# Reading a minibinder's interface with a methyltransferase

The starting design is a 65-residue minibinder with three helices, modelled against a class I SAM-dependent methyltransferase from Chitinophaga, or possibly one domain of it. All structures and outcomes here are computer predictions, untested by experiment.

Target: MTAEEALRLIRLPHPASTEPQTWADLGAGQGLFSQALLRQLPANSQVYAVDRDTTPPKSPGIVPQIMNFVTEEWPFPPLNGILMANSLHFVQDQHAFLRRAAKHLLPGGILLFVEYDTDTPNPWVPFPLSFSTLQALLRDLGLHPLQKIHTMPSKFGRAQLYSAWHEYARQ

Starting design: MTEAERIVREVLAKYPDIDDPDDFHMAIVDRVLGDPDVSPGTPEEREEADKIERRIFEERARELR

Predicted structure:
Amino acid sequence: MTAEEALRLIRLPHPASTEPQTWADLGAGQGLFSQALLRQLPANSQVYAVDRDTTPPKSPGIVPQIMNFVTEEWPFPPLNGILMANSLHFVQDQHAFLRRAAKHLLPGGILLFVEYDTDTPNPWVPFPLSFSTLQALLRDLGLHPLQKIHTMPSKFGRAQLYSAWHEYARQ
Amino acid sequence: MTEAERIVREVLAKYPDIDDPDDFHMAIVDRVLGDPDVSPGTPEEREEADKIERRIFEERARELR
Repeated sequence: MTAEEALRLIRLPHPASTEPQTWADLGAGQGLFSQALLRQLPANSQVYAVDRDTTPPKSPGIVPQIMNFVTEEWPFPPLNGILMANSLHFVQDQHAFLRRAAKHLLPGGILLFVEYDTDTPNPWVPFPLSFSTLQALLRDLGLHPLQKIHTMPSKFGRAQLYSAWHEYARQ
Repeated sequence: MTEAERIVREVLAKYPDIDDPDDFHMAIVDRVLGDPDVSPGTPEEREEADKIERRIFEERARELR
């Protein structure tokens, strides 16, 4: 996936604030989406690039964190947003996980997802979430609406990716 | 050879020039998505599939150096 494709997937419809933002990219891998996210954020923003197995490259505004974000306590300050690009589908108890994750968001904070639009599991996508499945999950948690940003085919032509976001309650 | 290794090697053969580990992963997902012959896997099988993917990709990367 190119940097431009990543940016299109996670481009939010308008800036939430002009103040510096703090986000976590959970399952950041090589940092492609962490970098794309940072380019959208106000100056002096930070992205915690979190991965269990891969050390994302350190760069200005990117803070690498090697940890298991499912099982370990989060060392981050309160967050303006959480990005999960192709990482929620590795979490078995997604309901419990998202309930805990939402507690780390400041009022008006963003949940931002990129996933394959399928419900058929396989060893590489064990807990898939089609858009309608993720929407239903978030509704059950009281984290609705989930708004779709973009859809695109994978580079290899068969898989469909979608991106979607939710604004956490301001109260 | 396990089913995971067979699939990973099939993808590498189809896309011999892939040098980005994230693109390689996506190629595997694209190959298996909606395939009725690929089982969901146990937790152990899923962990083994990840290890196989990483090992085979790193072996190819070393050979190209």

The binder sits mainly against two target loops. In one, target Trp124 is surrounded by binder Ala4, Ile7, His25, Ile28, Val32, Ala49 and Glu53. In the other, target Phe156 meets binder Tyr15, Ile18, Met26, Ala27 and Asp30. Binder Asp23 forms a salt bridge with target Lys155.

Each candidate changes the parent sequence, the best design so far, and is compared with it.

## 1. p.Val29Thr

How does p.Val29Thr rate as a change to binding? Harmful, the prediction suggests.

Binder Val29, in helix 2, rests against target Tyr116 and Val125, and threonine keeps both contacts. It has nearly the same shape but swaps a methyl for a hydroxyl, which is probably costly to bury without a hydrogen-bond partner. Valine stays.

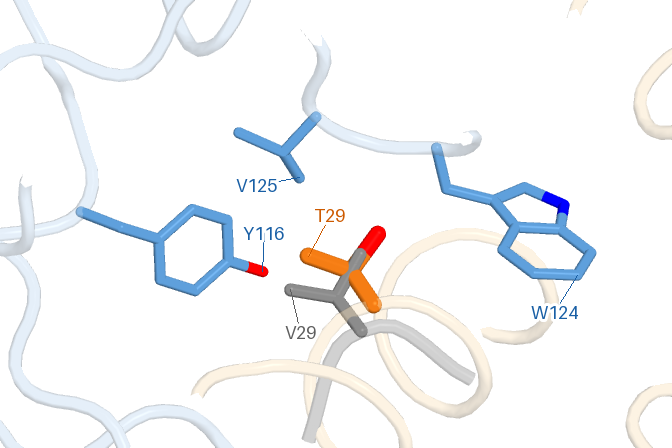
The p.Val29Thr change near target Tyr116, Trp124 and Val125, with the old side chain gray, the new one orange and target residues blue. Each close-up shows one of several predicted models, with close polar atoms joined by dashes; the text follows the consensus of the predictions, so the two can differ.

## 2. p.Val32Ile

Does p.Val32Ile leave the binder better or worse than the parent sequence? Far worse, in predicted binding.

Both side chains lie against target Asn122 and Trp124 from helix 2. Elsewhere, binder Met26 loses target Phe156, while binder Val8 gains Trp124 and Asp30 bonds to the target's Gly157 backbone. The extra carbon may crowd a snug site and shift the helix. The change is dropped.

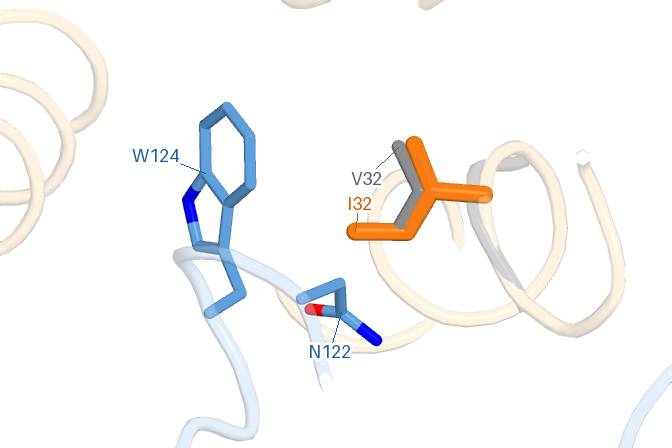
The p.Val32Ile change beside target Asn122 and Trp124.

## 3. p.Glu53Asp

Is binding increased, decreased or unchanged by p.Glu53Asp? Essentially unchanged, as modelled.

Binder Glu53, in helix 3, hydrogen-bonds to target Trp124, which the shorter aspartate only grazes. However, binder Ala49 gains a backbone hydrogen bond to Trp124 and a contact with target Pro123, perhaps compensating. The parent sequence stands.

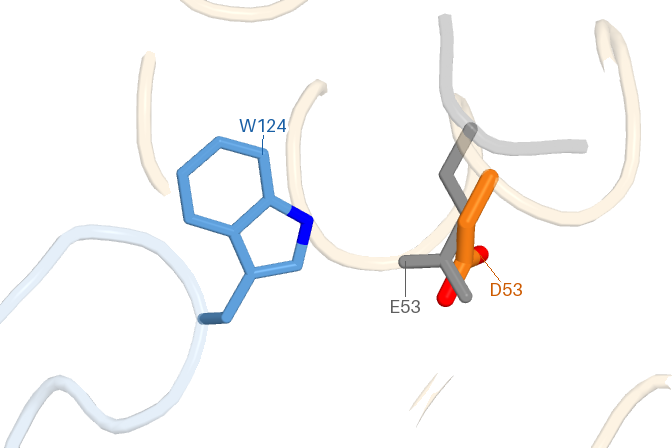
The p.Glu53Asp change beside target Trp124.

## 4. p.Thr2Ser and p.Leu33Asp

How do p.Thr2Ser and p.Leu33Asp rate together? Most likely neutral for predicted binding.

Binder position 2 has no lasting target contact with either residue. Leu33, just after helix 2, leans on target Thr118 and Ala159, whereas aspartate hardly reaches them. That packing seems dispensable, though the pairing leaves some doubt. Neither change is kept.

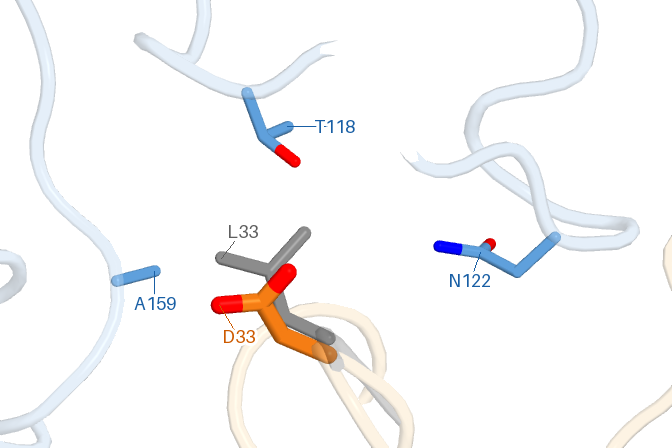
The p.Leu33Asp change near target Thr118, Asn122 and Ala159.

## 5. p.Asp30Glu and p.Leu33Glu

Is the binder better or worse with p.Asp30Glu and p.Leu33Glu? Its predicted binding is far worse.

Binder Asp30, in helix 2, hydrogen-bonds to target Ser154 and the backbone of Arg158 and Ala159. Glutamate keeps the Ser154 and Ala159 bonds but loses Arg158. Binder Glu33 retains leucine's neighbours and adds a hydrogen bond to target Thr118.

Since position 33 has already tolerated an acid, a longer side chain fitting poorly at 30 is a plausible cause, but neither change is tested alone. Both are dropped.

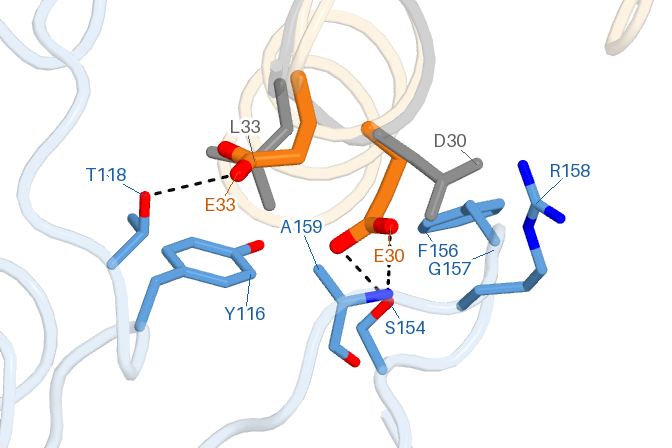
The p.Asp30Glu and p.Leu33Glu changes near target Thr118, Ser154, Phe156, Arg158 and Ala159.

## 6. p.Val29Met

Does p.Val29Met increase binding, decrease it or leave it unchanged? The prediction is about unchanged.

Methionine keeps target Tyr116 and trades Val125 for Trp124. Neighbouring contacts rearrange, and binder Asp30 loses its bond to target Ser154. Set beside the threonine result, this suggests that nonpolar character matters more here than exact shape. Valine remains.

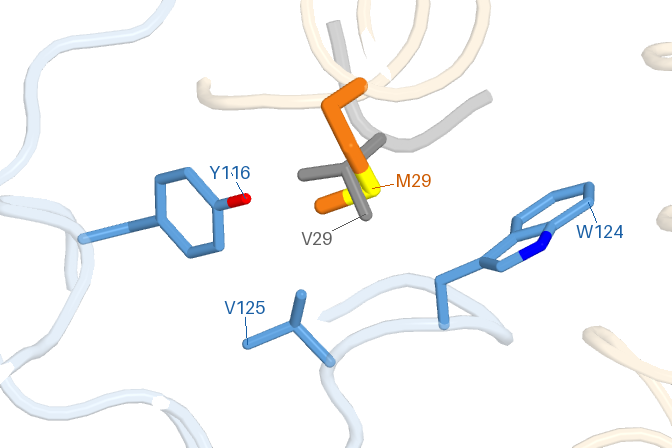
The p.Val29Met change near target Tyr116, Trp124 and Val125.

## 7. p.Ile52Val

How does p.Ile52Val rate for binding? It is predicted to be beneficial.

Neither residue at this helix 3 position holds a steady contact with the target, so the contacts do not explain the gain. An effect on the binder's own packing is possible. This candidate becomes the parent sequence.

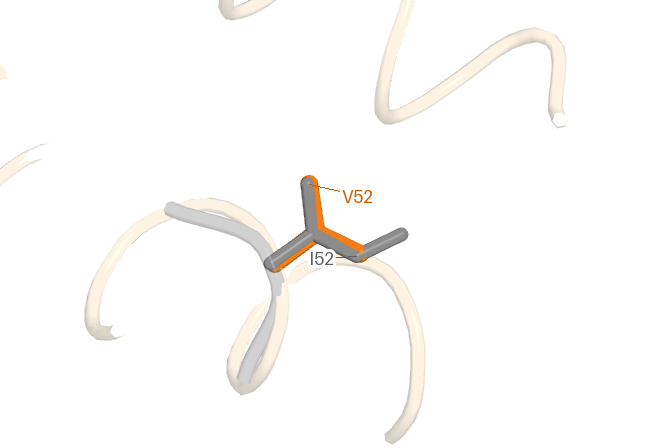
The p.Ile52Val change, with no target residue close enough to be drawn.

## 8. p.Arg46Ile

Does p.Arg46Ile leave binding better or worse? Better, according to the prediction.

Binder Arg46, in helix 3, lies against target Pro123 and Pro126, and so does isoleucine. Proline rings offer a nonpolar surface, which probably suits a compact hydrocarbon better than a long, charged side chain. Elsewhere, binder Asp22 gains contact with target Gln30, including a backbone hydrogen bond, and binder Leu33 reaches target Tyr116. Ile46 joins Val52 in the parent sequence.

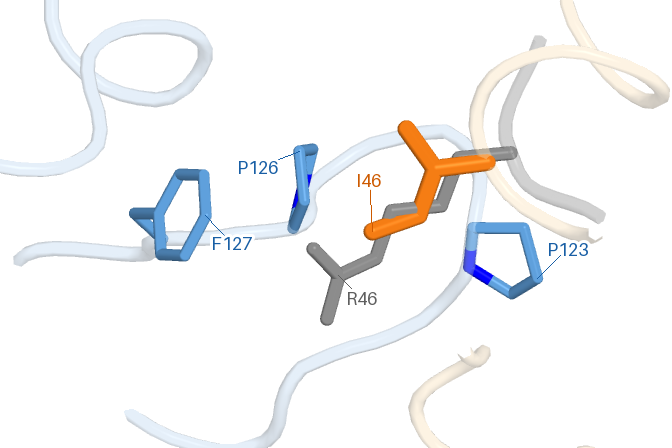
The p.Arg46Ile change near target Pro123, Pro126 and Phe127.

## 9. p.Arg54His

Is binding raised, lowered or unchanged by p.Arg54His? It is computed to be about unchanged.

Binder Arg54, in helix 3, forms a salt bridge with target Asp53, while histidine makes no lasting contact. The bridge apparently contributes little, perhaps because water competes well for such charges. Arginine stays.

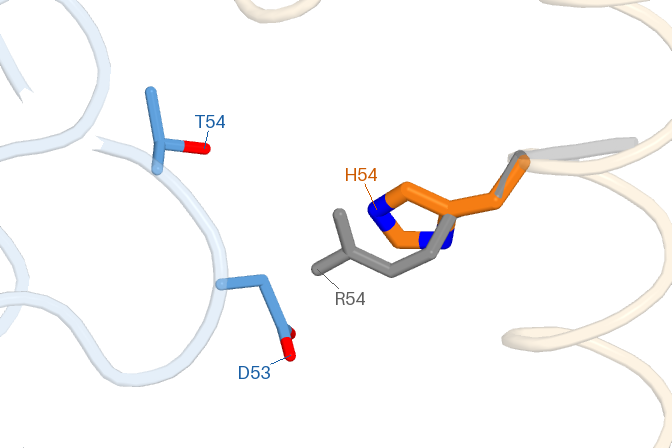
The p.Arg54His change near target Asp53 and Thr54.

## 10. p.Ser39Gly

How does p.Ser39Gly rate as a modification? Neutral, on the predicted evidence.

Serine and glycine in this binder loop both just brush target Pro121, Asn122 and Pro123, so there is little to lose. The contacts between binder Asp22 and target Gln30 also vanish, suggesting that they are not essential. The change is not kept.

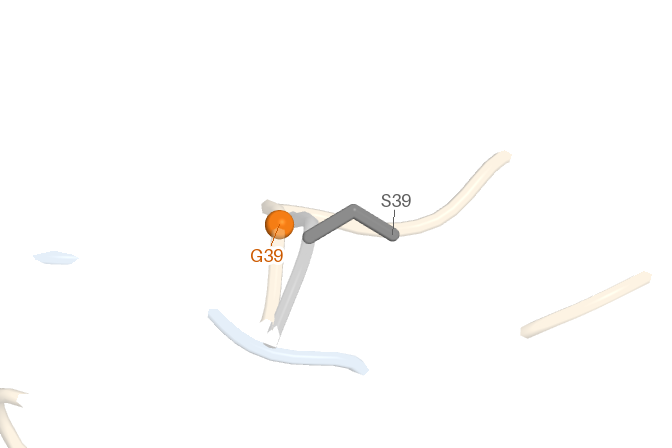
The p.Ser39Gly change, with no target residue near enough to be drawn.

## 11. p.Thr2Ser

Is the binder better or worse with p.Thr2Ser alone? Neither; predicted binding looks about equal.

Both residues stay clear of steady target contact at the binder's N-terminus. This supports reading candidate 4 as real tolerance at position 33 rather than two effects cancelling. Threonine remains.

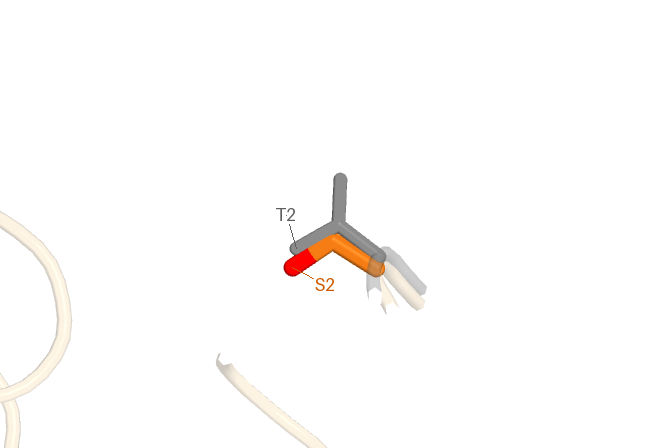
The p.Thr2Ser change, with no target residue within drawing range.

## 12. p.Ala27Leu and p.Ala49Leu

Do p.Ala27Leu and p.Ala49Leu increase binding, decrease it or leave it unchanged? Predicted binding decreases sharply.

Binder Ala27, in helix 2, touches target Phe156, and Ala49, in helix 3, touches target Pro123 and Trp124. With both leucines, the model finds no reliable placement, so new contacts cannot be read. Leucine probably overfills at least one site, though this candidate cannot show which. Both alanines stay.

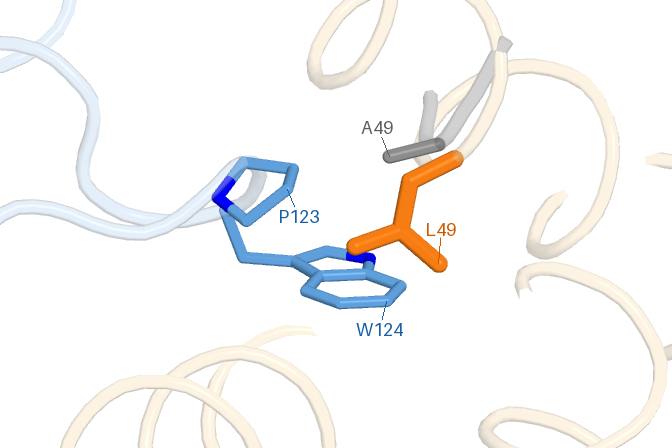
The p.Ala49Leu change near target Pro123 and Trp124, with the candidate laid onto the parent sequence's pose.

## 13. p.Pro40Ala

How does p.Pro40Ala rate? It is expected to be neutral for binding.

Binder Pro40, in the loop before helix 3, meets target Pro121, and alanine preserves that contact. A small nonpolar group seems sufficient, even without proline's rigidity. The parent sequence is retained.

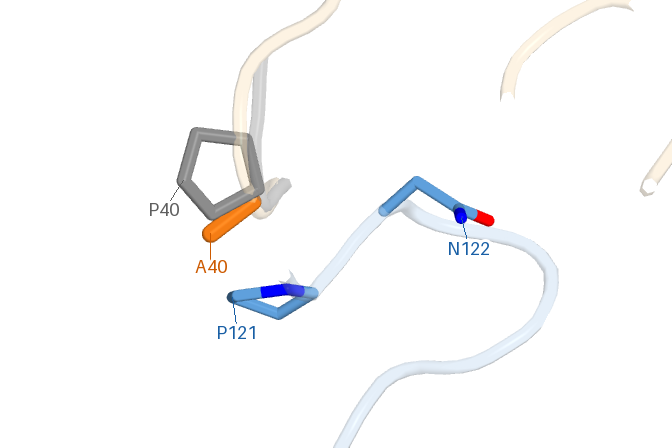
The p.Pro40Ala change beside target Pro121 and Asn122.

## 14. p.Val32Ala and p.Ile46Arg

Do p.Val32Ala and p.Ile46Arg make a better or worse binder? A worse one, by prediction.

Binder Ala32 still meets target Asn122 and Trp124, with less bulk. Arg46 keeps target Pro123 and Pro126 and adds Phe127, while binder Asp30 loses its bond to target Ser154. Undoing the gain of candidate 8 could account for the decline, so alanine's own effect is unknown. Both changes are dropped.

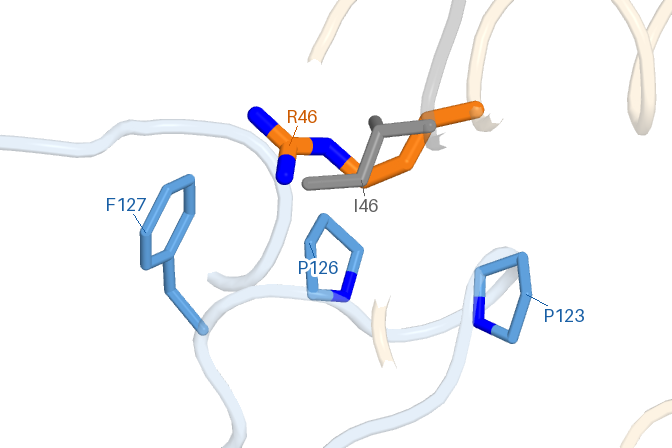
The p.Ile46Arg change near target Pro123, Pro126 and Phe127.

## 15. p.Leu33Phe

Is binding increased, decreased or unchanged with p.Leu33Phe? Roughly unchanged in the model.

Phenylalanine keeps target Thr118 and Ala159, loses Tyr116, and hydrogen-bonds through its backbone to Arg158. A position that accepts both aspartate and an aromatic ring is probably not tightly enclosed. Leucine stays.

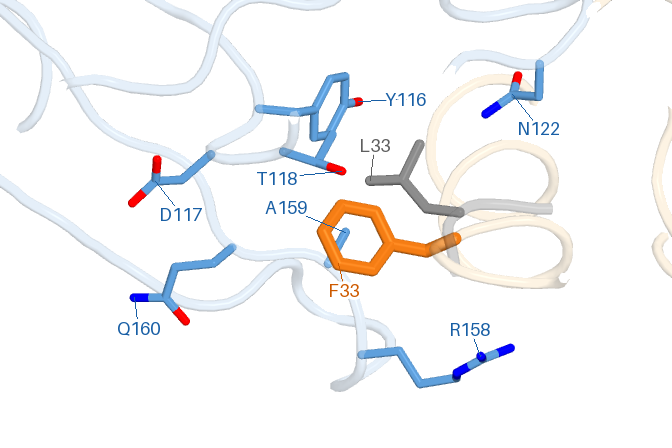
The p.Leu33Phe change near target Tyr116, Thr118, Arg158 and Ala159.

## 16. p.Met26Ile

How does p.Met26Ile rate for binding? Harmful, as predicted.

Binder Met26, in helix 2, contacts target Met1 and Phe156. Isoleucine keeps Phe156 but exchanges Met1 for Ser154. Both are nonpolar, so methionine's longer, flexible chain may simply fit better than a branched one. Methionine is retained.

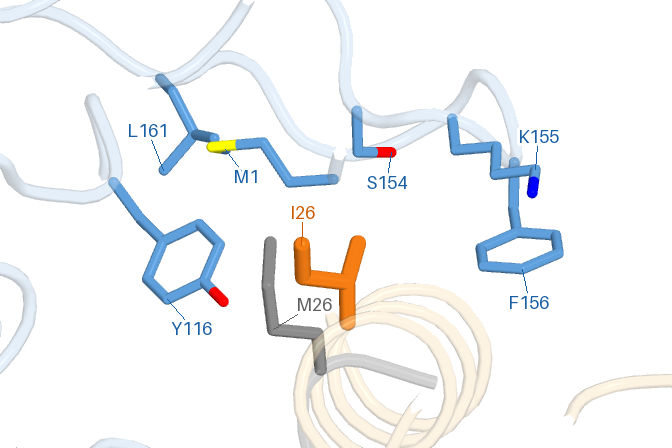
The p.Met26Ile change near target Met1, Ser154 and Phe156.

## 17. p.Tyr15Phe and p.Asp30Ser

Do p.Tyr15Phe and p.Asp30Ser leave binding better or worse? Neither; the predictions are about level.

Binder loop residue 15 still meets target Phe156 without its hydroxyl. Binder Ser30 keeps the hydrogen bond to target Ser154 and touches Phe156 and Gly157, but loses the backbone bonds to Arg158 and Ala159. A short polar residue may be enough here, unless the changes offset each other. Neither is kept.

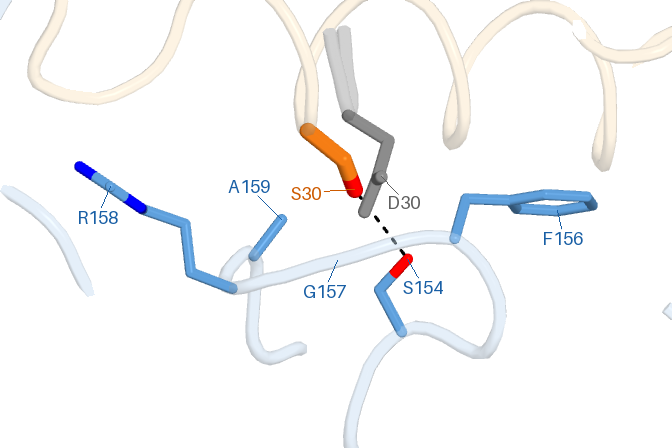
The p.Asp30Ser change near target Ser154, Phe156, Gly157, Arg158 and Ala159.

## 18. p.Glu53Thr and p.Ala61Leu

Is binding increased, decreased or unchanged by p.Glu53Thr and p.Ala61Leu? It is predicted to increase.

Binder Thr53 keeps the hydrogen bond to target Trp124, and binder His25 gains one to that residue's backbone. Position 61, further along helix 3, has no steady target contact before or after. Threonine may spare the cost of placing a charge beside the tryptophan, or leucine may steady the binder, but their effects cannot be separated. Both are carried forward.

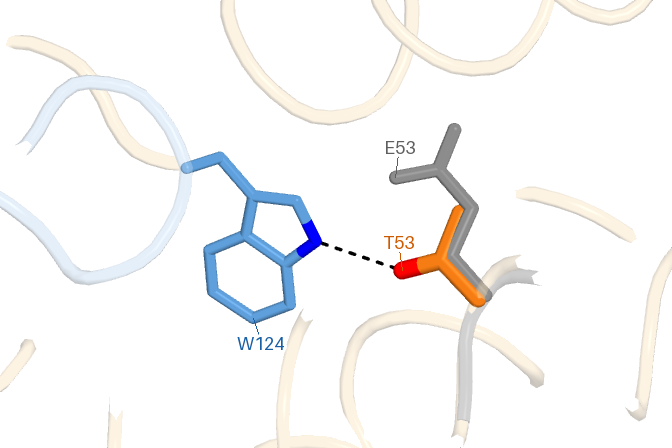
The p.Glu53Thr change beside target Trp124.

## What this target wants

The best design is candidate 18, carrying p.Arg46Ile, p.Ile52Val, p.Glu53Thr and p.Ala61Leu. Its interface is confidently modelled, and its predicted binding is far better than the starting design's.

Final sequence: MTEAERIVREVLAKYPDIDDPDDFHMAIVDRVLGDPDVSPGTPEEIEEADKVTRRIFEERLRELR

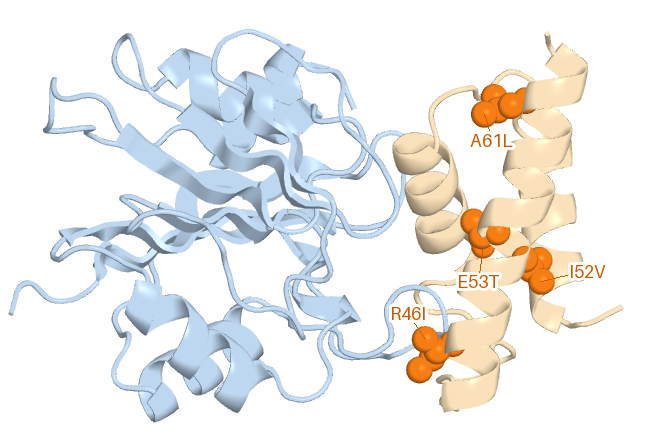
The whole final complex, with the target pale blue, the binder pale orange and side chains that differ from the start as orange spheres.

The predictions favor a close, mostly nonpolar fit around target Trp124 and Phe156. Binder Ala4, Ile7, Val8, Ile28, Val32 and Ala49 surround the tryptophan, with hydrogen bonds from His25 and Thr53. Binder Tyr15, Ile18, Met26 and Ala27 cover the phenylalanine.

On the binder, they favor flexible methionine at 26, a nonpolar residue at 29, a short polar one at 30, valine at 32, and isoleucine at 46 facing the target's prolines. Val52 and the Thr53–Leu61 pair also help, for less certain reasons, while positions 2, 33, 39, 40 and 54 show some tolerance.

They disfavor threonine at 29, isoleucine at 26 or 32, glutamates together at 30 and 33, and leucines together at 27 and 49. Added bulk near the target's Trp124 and Phe156 appears to be the greatest risk.